Redesigning a minibinder against a bacterial DUF2442 protein

The target was a DUF2442 domain-containing protein from bacteria.

Target sequence: MSVIANLIEVRALPDYKLWLHYDDGVVGEVDLSQLVGKGVFKLWNDYRRFEQVVIGPHGELAWGDDIDLCADALYLELSGKRPEEVFASLRTEHVDA

Starting minibinder sequence: SMTKLEKIADMIIAMMEAFGFKFIPEEFFSSPEAQEILEKFKNKTLTKEDVINFLVNHPEDAKPLLLFLSPKQRKELEEEIKKLKQ

Modelled complex:
Amino acid sequence: MSVIANLIEVRALPDYKLWLHYDDGVVGEVDLSQLVGKGVFKLWNDYRRFEQVVIGPHGELAWGDDIDLCADALYLELSGKRPEEVFASLRTEHVDA
Amino acid sequence: SMTKLEKIADMIIAMMEAFGFKFIPEEFFSSPEAQEILEKFKNKTLTKEDVINFLVNHPEDAKPLLLFLSPKQRKELEEEIKKLKQ
């Protein structure tokens, strides 16, 4: 099993922060404010759209069909785990030569 | 199509700007092509086209960038690259 835990709960907080809860017990807040106003993230200029975040069918953070964010990237930020633990697991899904 | 690839590249650039290299250390960008991506990012000249070219033409070197993508986006990327290489 990879060190990648599954995101099981997300809540939008004030100031473009998300509270995240992963099934291995990792919890914390991430600050997404630096994305606001950039490209597709202009959707978040209406804060109610930011608040509509859900966990999508593949475990992503989804805002409708317009924005998908990788929960694994945010897990690394919260957990302090090294990316080679997570990256290697994602990239070493078995493919024999 | 290019529109899907452009959205993916835009997402990667935005995530790099927001989170930097705290979860993908710079040493994972070891090839000359990957170093060019880092250089352009640091001097704020990195374009969507640069990222697309890197993803399409140097997929093994681009693997660290895939951490910024959801599983859905990774599948979309694979499909779009296959279309370009038909």
């Amino acid at each position: 099993m990879s060190v990648i835990a599954n995101l099981i709960e997300v809540r939008a907080l004030p100031d473009y922060k998300l509270w995240l809860h992963y099934d291995d017990g990792v919890v914390g807040e991430v600050d997404l404010s630096q994305l606001v106003g950039k490209g597709v993230f202009k959707l978040w200029n209406d804060y109610r759209r930011f608040e509509q975040v859900v966990i999508g069918p593949h475990g992503e953070l989804a805002w409708g069909d317009d924005i998908d964010l990788c929960a694994d990237a945010l897990y690394l930020e919260l957990s302090g785990k090294r990316p080679e633990e997570v990256f290697a697991s994602l990239r070493t899904e078995h493919v024999d030569a | 199509s290019m529109t899907k690839l452009e959205k993916i590249a835009d997402m990667i650039i935005a995530m790099m700007e927001a989170f930097g290299f705290k979860f993908i250390p710079e040493e994972f960008f070891s090839s000359p092509e990957a170093q060019e991506i880092l250089e352009k990012f640091k001097n704020k000249t990195l374009t969507k086209e640069d990222v697309i070219n890197f993803l399409v033409n140097h997929p093994e070197d681009a693997k660290p960038l895939l951490l910024f993508l959801s599983p859905k986006q990774r599948k979309e990327l694979e499909e779009e690259i296959k279309k370009l290489k038909q």

Every structure described here was a computer model of binder and target together, and every outcome was predicted from such models rather than measured.

1. The first round made the substitutions Ala18Phe/Ser70Tyr in the starting binder. Ala18, in helix 1, rested against the target's Leu35, while Ser70, in a loop, grazed target Glu60, Asp68, Leu69 and Cys70. Computed binding fell sharply, and the starting design was kept. The variant could not be placed reliably on the target, so there were no new contacts to read and no way to divide the blame between the two aromatic rings.

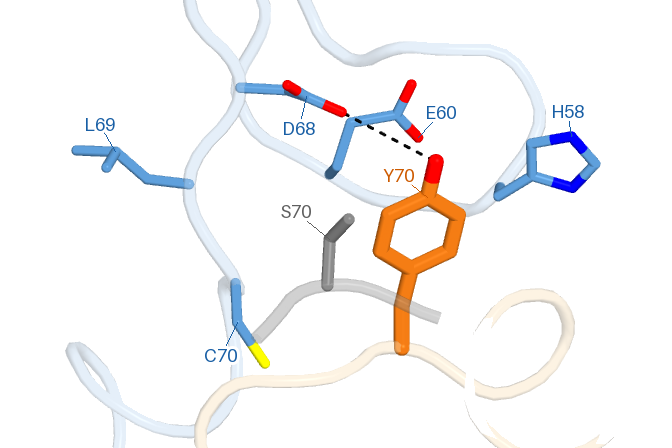
Ser70Tyr near target His58, Glu60, Asp68 and Cys70, with the old side chain in gray, the new one in orange and target residues in blue. These views use one predicted model apiece and draw its polar contacts as dashes; a bond that most other predictions lack is treated as absent in the text.

2. Next came Phe68Val/Arg74Ile. The binder's Phe68, in helix 4, had no lasting contact with the target, and Arg74, in helix 5, only brushed target Cys70 and Leu90. Computed binding held about level, and the pair was set aside. Val68 just reached target Cys70, Ile74 made no steady contact, and binder Phe28 and Pro71 lost their packing against target Pro83 and His58, respectively. Neither replaced side chain seemed essential.

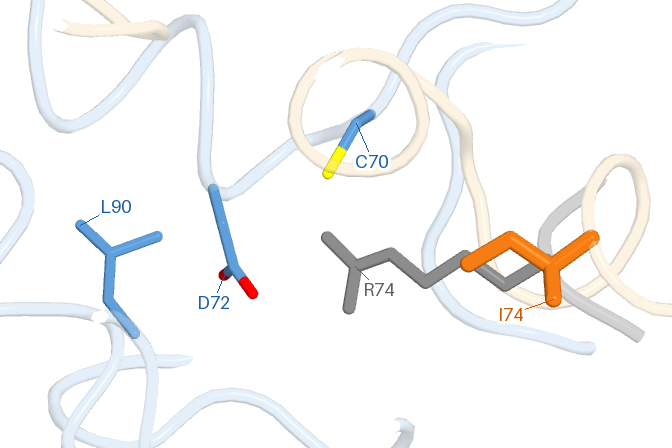
Arg74Ile beside the target's Cys70, Asp72 and Leu90.

3. Lys22His/Lys63Gln replaced two binder lysines. Lys22, in a loop, lightly touched target Glu77, and Lys63, in helix 4, lay against target Phe87, near the like charge of target Arg91. There was no real change in computed binding. His22 kept the faint touch on Glu77, while Gln63 only skimmed Phe87. Any relief from charge repulsion may have been offset by the looser packing.

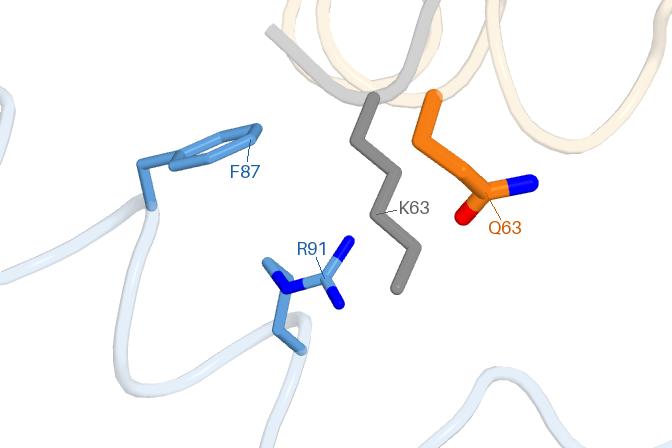
Lys63Gln with target Phe87 and Arg91.

4. Lys63Tyr/Lys72Asn changed the same lysine beside target Phe87, along with the binder's Lys72 in helix 5, which formed a salt bridge with target Asp68. Computed binding stayed about where it was. Tyr63 settled against target Leu90 and His94, Asn72 merely grazed target His58 and Asp68, and binder Ser70 gained a hydrogen bond to that aspartate. The new contacts may have made up for the missing salt bridge.

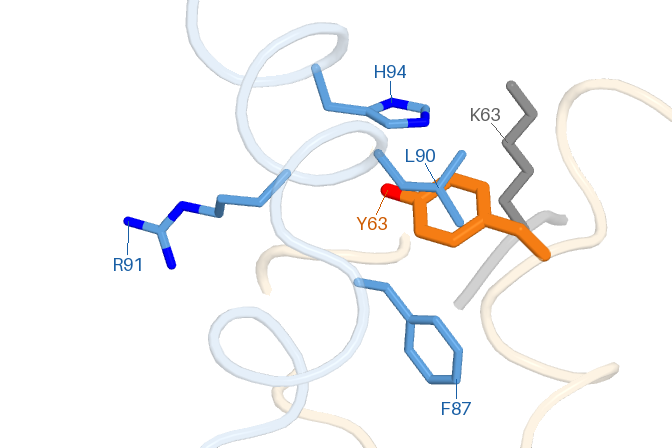
Lys63Tyr among target Phe87, Leu90, Arg91 and His94.

5. This round tried Phe23Lys/Pro71Glu. The binder's Phe23, in a loop, leaned on Ala73 and Leu76 of a target helix, and Pro71, in helix 5, met target His58. The pair left computed binding roughly unchanged. Lys23 lay along target Leu76 and Glu77 and formed a salt bridge with the latter, while Glu71 only brushed target Met1. Lysine may have stood in for the ring because its hydrocarbon stem can pack while its charged tip reaches an acid.

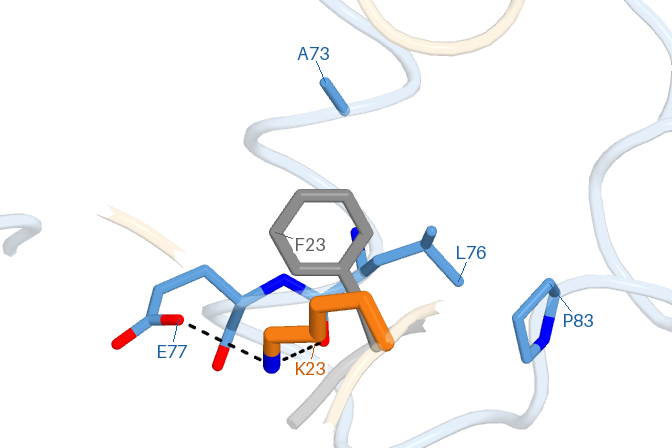
Phe23Lys next to target Ala73, Leu76, Glu77 and Pro83.

6. Met11Arg/Ala14Gly altered two residues in the binder's helix 1, both of which pressed against target Phe41. Computed binding went down, and the starting design remained the best so far. The model gave no dependable arrangement of the complex. Putting a charge into a hydrophobic contact could have been costly, as could glycine, which removes a methyl group and tends to loosen helices, but their effects were not separated.

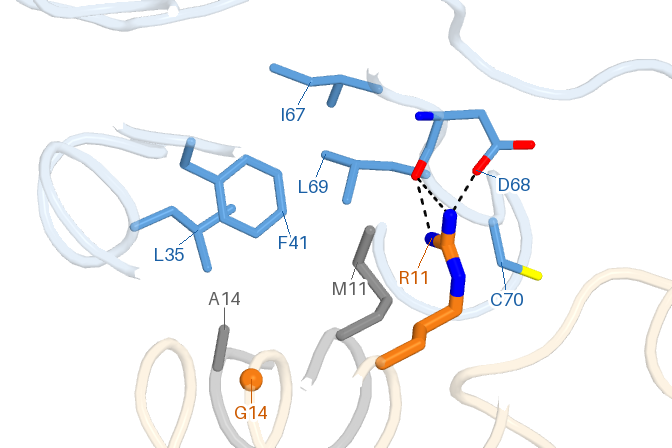
Met11Arg/Ala14Gly with target residues including Leu35, Phe41 and Leu69.

7. In Ala18Trp/Phe68Val, the binder's small Ala18, against target Leu35, was replaced together with Phe68, which had no steady partner. Computed binding came out much the same. Trp18 hydrogen-bonded to the backbone of target Asp31 and spread across target Leu32, Gln34, Leu35, Leu74 and Glu77, while Val68 again grazed target Cys70. Position 18 apparently had room for a large ring, so bulk there was an unlikely explanation by itself for round 1. Why the extra contacts brought no gain was unclear.

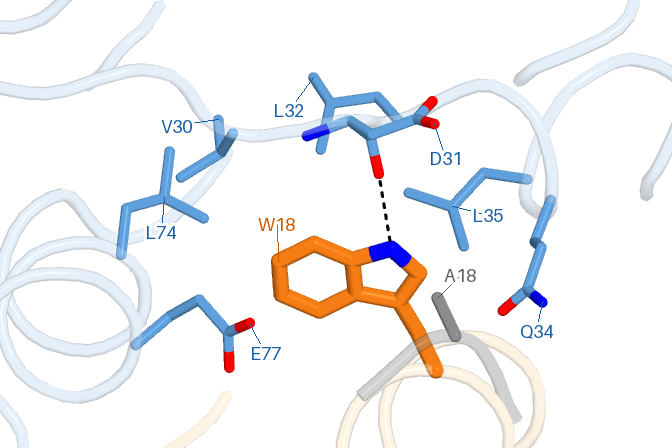
Ala18Trp amid target Asp31, Leu32, Gln34, Leu35, Leu74 and Glu77.

8. Met11Gly/Ser70Trp revisited the binder methionine resting on target Phe41 and the loop serine at the edge of target Glu60 and Asp68 through Cys70. A large drop in computed binding followed, and the pair was discarded. No trustworthy complex emerged. Both variants lacking Met11 had now fared badly, which suggested that its hydrophobic side chain mattered, although each carried a second substitution that could have been responsible.

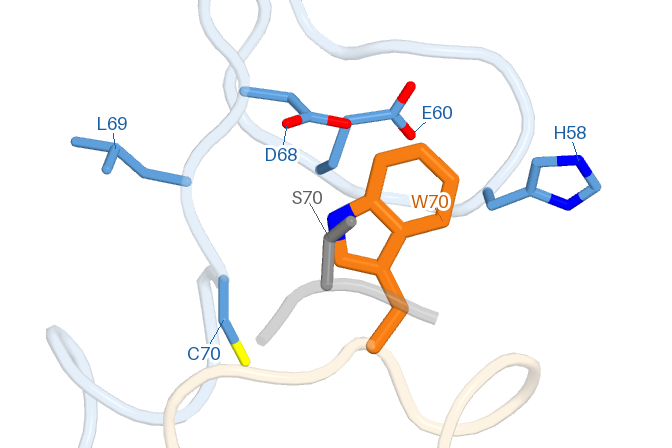
Ser70Trp near the target's His58, Glu60, Asp68, Leu69 and Cys70.

9. The next pair was Ala14Trp/Pro64His. The binder's Ala14 sat against target Phe41, and Pro64, in helix 4, made glancing contact with target Phe87. Computed binding hardly moved. Trp14 kept the contact with Phe41 and extended over target Lys38 and Gly39, while His64 skimmed target Leu90. As at position 18, there seemed to be space for tryptophan but little reward for filling it.

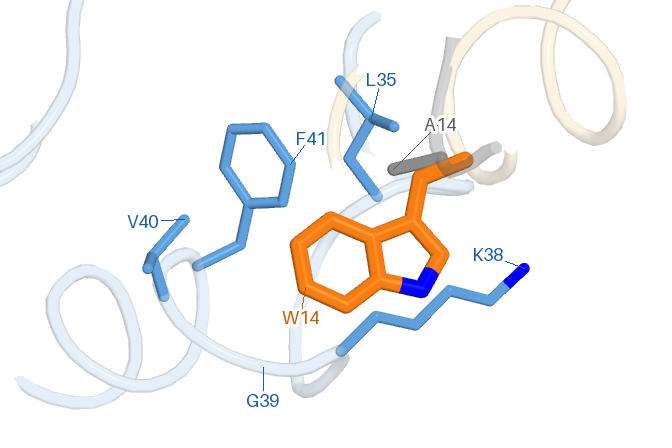
Ala14Trp alongside target Lys38, Gly39, Val40 and Phe41.

10. Asp10Glu/Glu17Asp lengthened one acid in the binder's helix 1 and shortened another. Asp10 grazed target Gly39, and Glu17 formed a salt bridge with target Lys38. Computed binding was essentially flat, so the starting design still stood. Glu10 fitted more closely against Gly39, and Asp17 preserved the salt bridge, suggesting that either length of acid could serve that lysine.

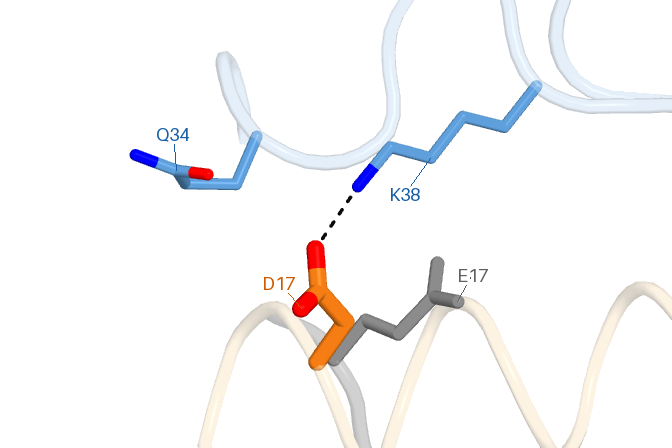
Glu17Asp with target Gln34 and Lys38.

11. Phe23Ile/Phe28Arg replaced two aromatic loop residues of the binder. Phe23 lay on target Ala73 and Leu76, and Phe28 on target Pro83 and Glu84. Computed binding went up, making this the best design so far. Ile23 kept both earlier partners and added target Glu77, which binder Phe19 now also met. Arg28 only brushed target Glu84 and Leu90. The smaller isoleucine may have let the loop settle against the target helix, and arginine may have suited the nearby acid, but neither was tested alone.

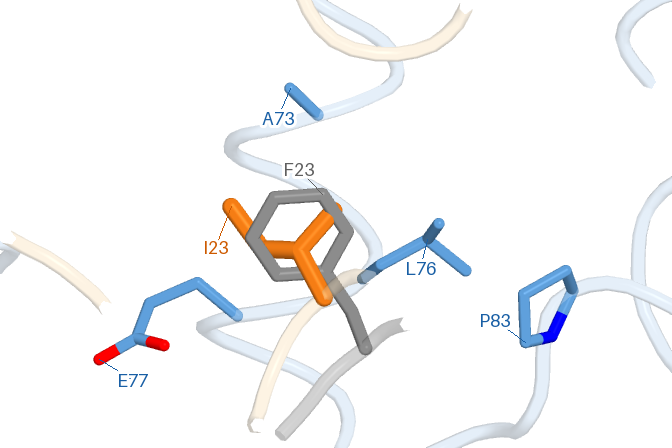
Phe23Ile beside target Ala73, Leu76, Glu77 and Pro83.

12. With Ile23 and Arg28 carried forward, the binder received Glu17Ser/Leu67Glu. Glu17 paired with target Lys38, while Leu67, in helix 4, nestled among target Met1, Leu76, Pro83 and Phe87. The substitutions lowered computed binding and were dropped. Ser17 only grazed target Gln34 and Lys38, Glu67 retained just Phe87, and binder Ile23 slipped off target Glu77. The broken salt bridge and the charge placed in a hydrophobic patch were both plausible causes.

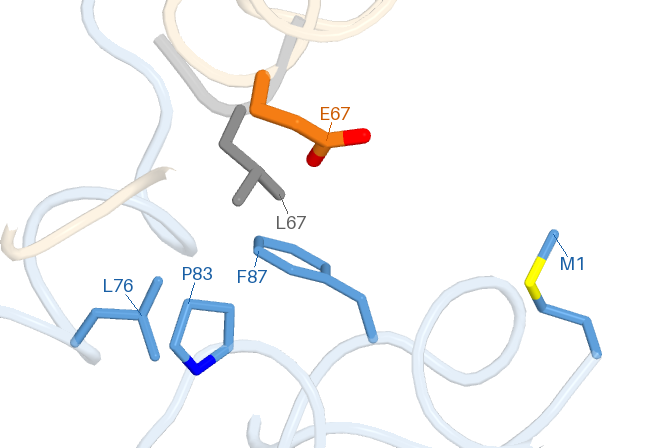
Leu67Glu among target Met1, Leu76, Pro83 and Phe87.

13. Arg28His/Phe68His put histidine at two lightly engaged binder positions. Arg28 skimmed target Glu84 and Leu90, and Phe68 now just reached target Cys70. Computed binding stayed close to that of the best design so far, which was retained. His28 hydrogen-bonded to Glu84, His68 had no steady partner, and binder Ile23 lost its packing on target Glu77. The gains and losses may have balanced.

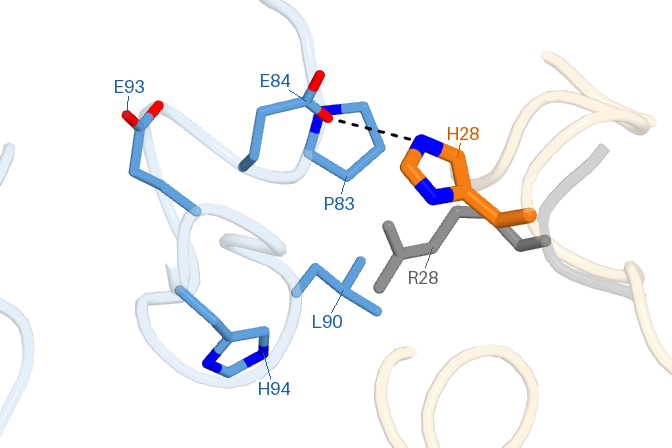
Arg28His near target residues including Pro83, Glu84 and Leu90.

14. Ser70Phe/Lys72Arg followed. The binder's Ser70 lightly touched target Glu60, Asp68 and Cys70, and in this design Lys72 made only passing contact with Asp68. Computed binding went down steeply, and neither substitution was kept. Without a reliable model of the bound variant, contacts could not explain the fall. Phenylalanine, which cannot offer the nearby acids a hydroxyl, was the more drastic change, but the arginine could not be ruled out.

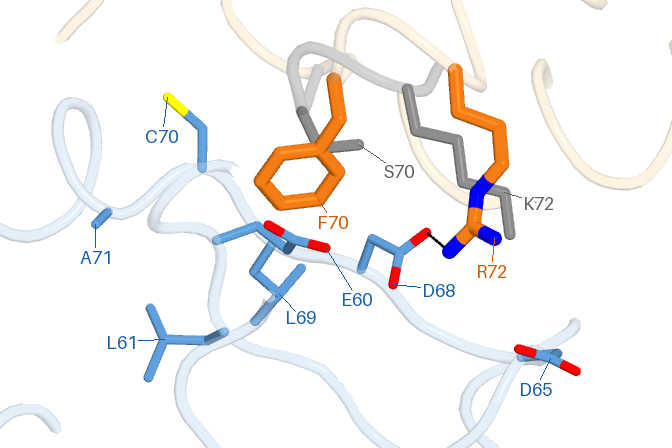
Ser70Phe/Lys72Arg with target residues including Glu60, Asp65, Asp68 and Cys70.

15. Glu36Lys/Phe54Leu changed the binder's helices 2 and 3, at positions with no steady target contact. Computed binding rose, and both substitutions joined the best design so far. Neither new side chain engaged the target. Elsewhere, binder Pro25 gained packing on target Arg82, binder Ser70 closed against target Cys70, and binder Gln73 regained a hydrogen bond to the backbone of target Asp68. The effect was presumably indirect, perhaps a small shift in how the binder's helices fitted together.

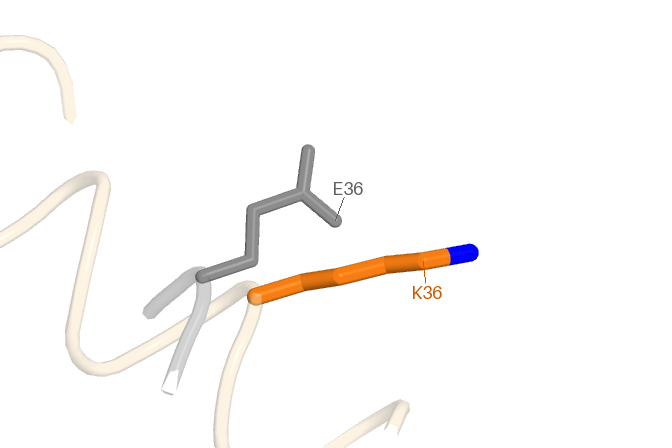
Glu36Lys, with no target residue close enough to be drawn.

16. Arg28Leu/Ser70Tyr was made on this updated binder, where Arg28 rested on target Leu90 and Ser70 hydrogen-bonded to target Asp68 while touching target Cys70. Computed binding was little changed, and the pair was not adopted. Leu28 met target Pro83. Tyr70 kept the hydrogen bond and lay against target His58, Glu60, Asp68 and Cys70, though binder Lys7 and Gln73 lost packing contacts. A ring could therefore fit at position 70, so the earlier falls probably depended on the particular ring, its companion substitution or the surrounding design.

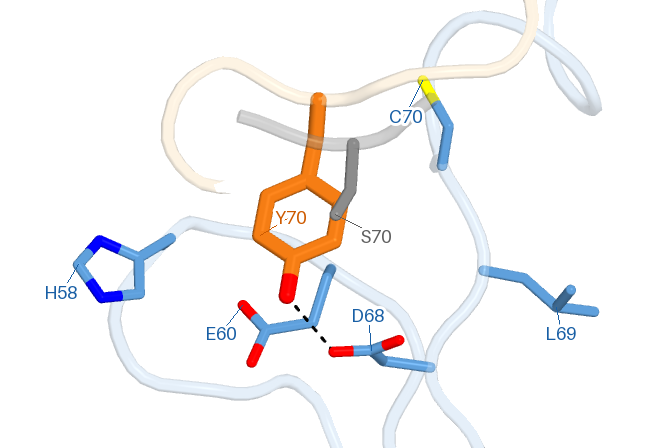
Ser70Tyr beside target His58, Glu60, Asp68, Leu69 and Cys70.

17. Met15Trp/Ile23Val enlarged one binder side chain and trimmed another. Met15, in helix 1, sat against target Leu35, and Ile23 covered target Ala73, Leu76 and Glu77. Computed binding dropped a long way, and the pair was rejected. Trp15 lay against target Leu69, Ala73 and Leu74 instead of Leu35, and Val23 fell short of Glu77. Target Arg82 lost both its packing with binder Pro25 and a salt bridge with binder Glu27, while binder Leu67 left target Pro83. The tryptophan may have wedged the surfaces out of alignment, though the shorter valine could have contributed.

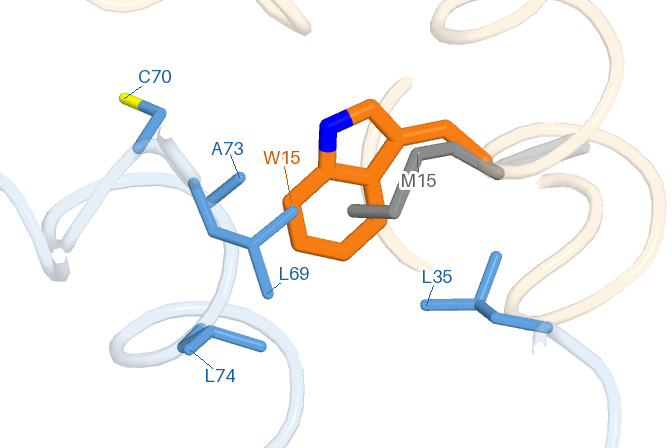
Met15Trp among target Leu35, Leu69, Cys70, Ala73 and Leu74.

18. Glu33Pro/Lys75Ile replaced charged residues in the binder's helices 2 and 5, neither in lasting contact with the target. Computed binding held steady, and the best design so far stayed in place. Pro33 and Ile75 also remained clear of the interface. Proline can disrupt a helix, but any disturbance here seemed to matter little to the modelled complex.

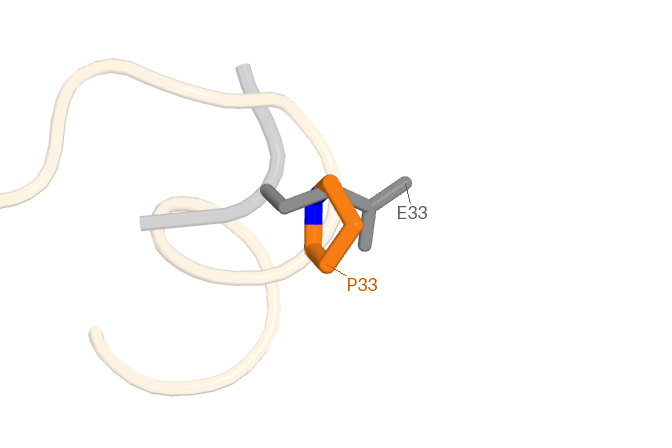
Glu33Pro, with no target residue within drawing range.

19. Ile24Val/Ala34Ser altered a binder loop residue next to Ile23 and an alanine in helix 2, both without a steady partner on the target. Computed binding went up, and the pair was kept. Val24 and Ser34 made no lasting target contact either, so direct contacts did not explain the gain. A subtle adjustment of the loop was one possibility.

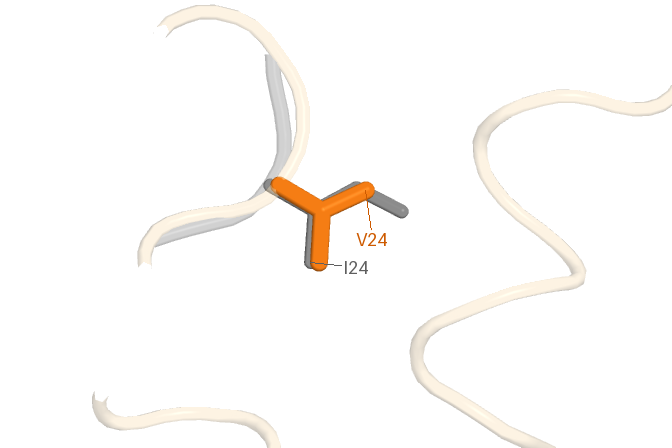
Ile24Val, with no target residue near enough to show.

The design from round 19 was the best overall. It carried Phe23Ile/Ile24Val/Phe28Arg/Ala34Ser/Glu36Lys/Phe54Leu, its interface was predicted with confidence, and its computed binding was far above that of the starting design.

Final minibinder sequence: SMTKLEKIADMIIAMMEAFGFKIVPEERFSSPESQKILEKFKNKTLTKEDVINLLVNHPEDAKPLLLFLSPKQRKELEEEIKKLKQ

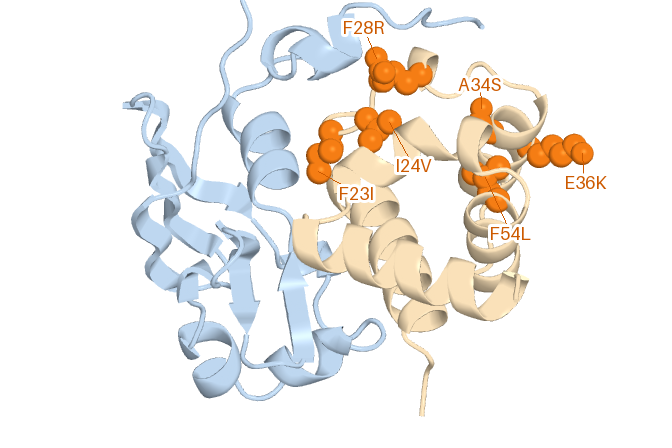
The whole final complex, with the target in pale blue, the binder in pale orange and the side chains that differ from the start as orange spheres.

For this target, the predictions favored a largely hydrophobic contact surface supported by polar pairs. In the final binder's helix 1, Lys7, Ala14, Met15, Ala18 and Phe19 covered target Val40, Phe41, Leu35, Leu32 and Leu74, with alanine sufficient at positions 14 and 18. Binder Ile23 lay against target Ala73 and Glu77, binder Pro25 against target Pro83, and binder Leu67 against target Pro83 and Phe87. The binder's Glu17, Glu27 and Arg28 supplied opposite charges for target Lys38, Arg82 and Glu84, respectively, although position 28 also accepted histidine and leucine. The binder's polar Ser70 and Gln73 hydrogen-bonded to target Asp68.

Because substitutions always came in pairs, the warnings were tentative. The predictions favored keeping methionine at binder positions 11 and 15, an acid at 17, isoleucine at 23 and a hydrophobic side chain at 67. They went against designs with glycine at 11 or 14, tryptophan at 15, or a charge at 11 or 67. Serine was the safer choice at 70, where aromatic rings were at best tolerated. Extra contacts from large side chains did not by themselves raise computed binding, whereas two of the three gains came from positions with no steady target contact, suggesting that the parts of the binder supporting the interface also deserved attention.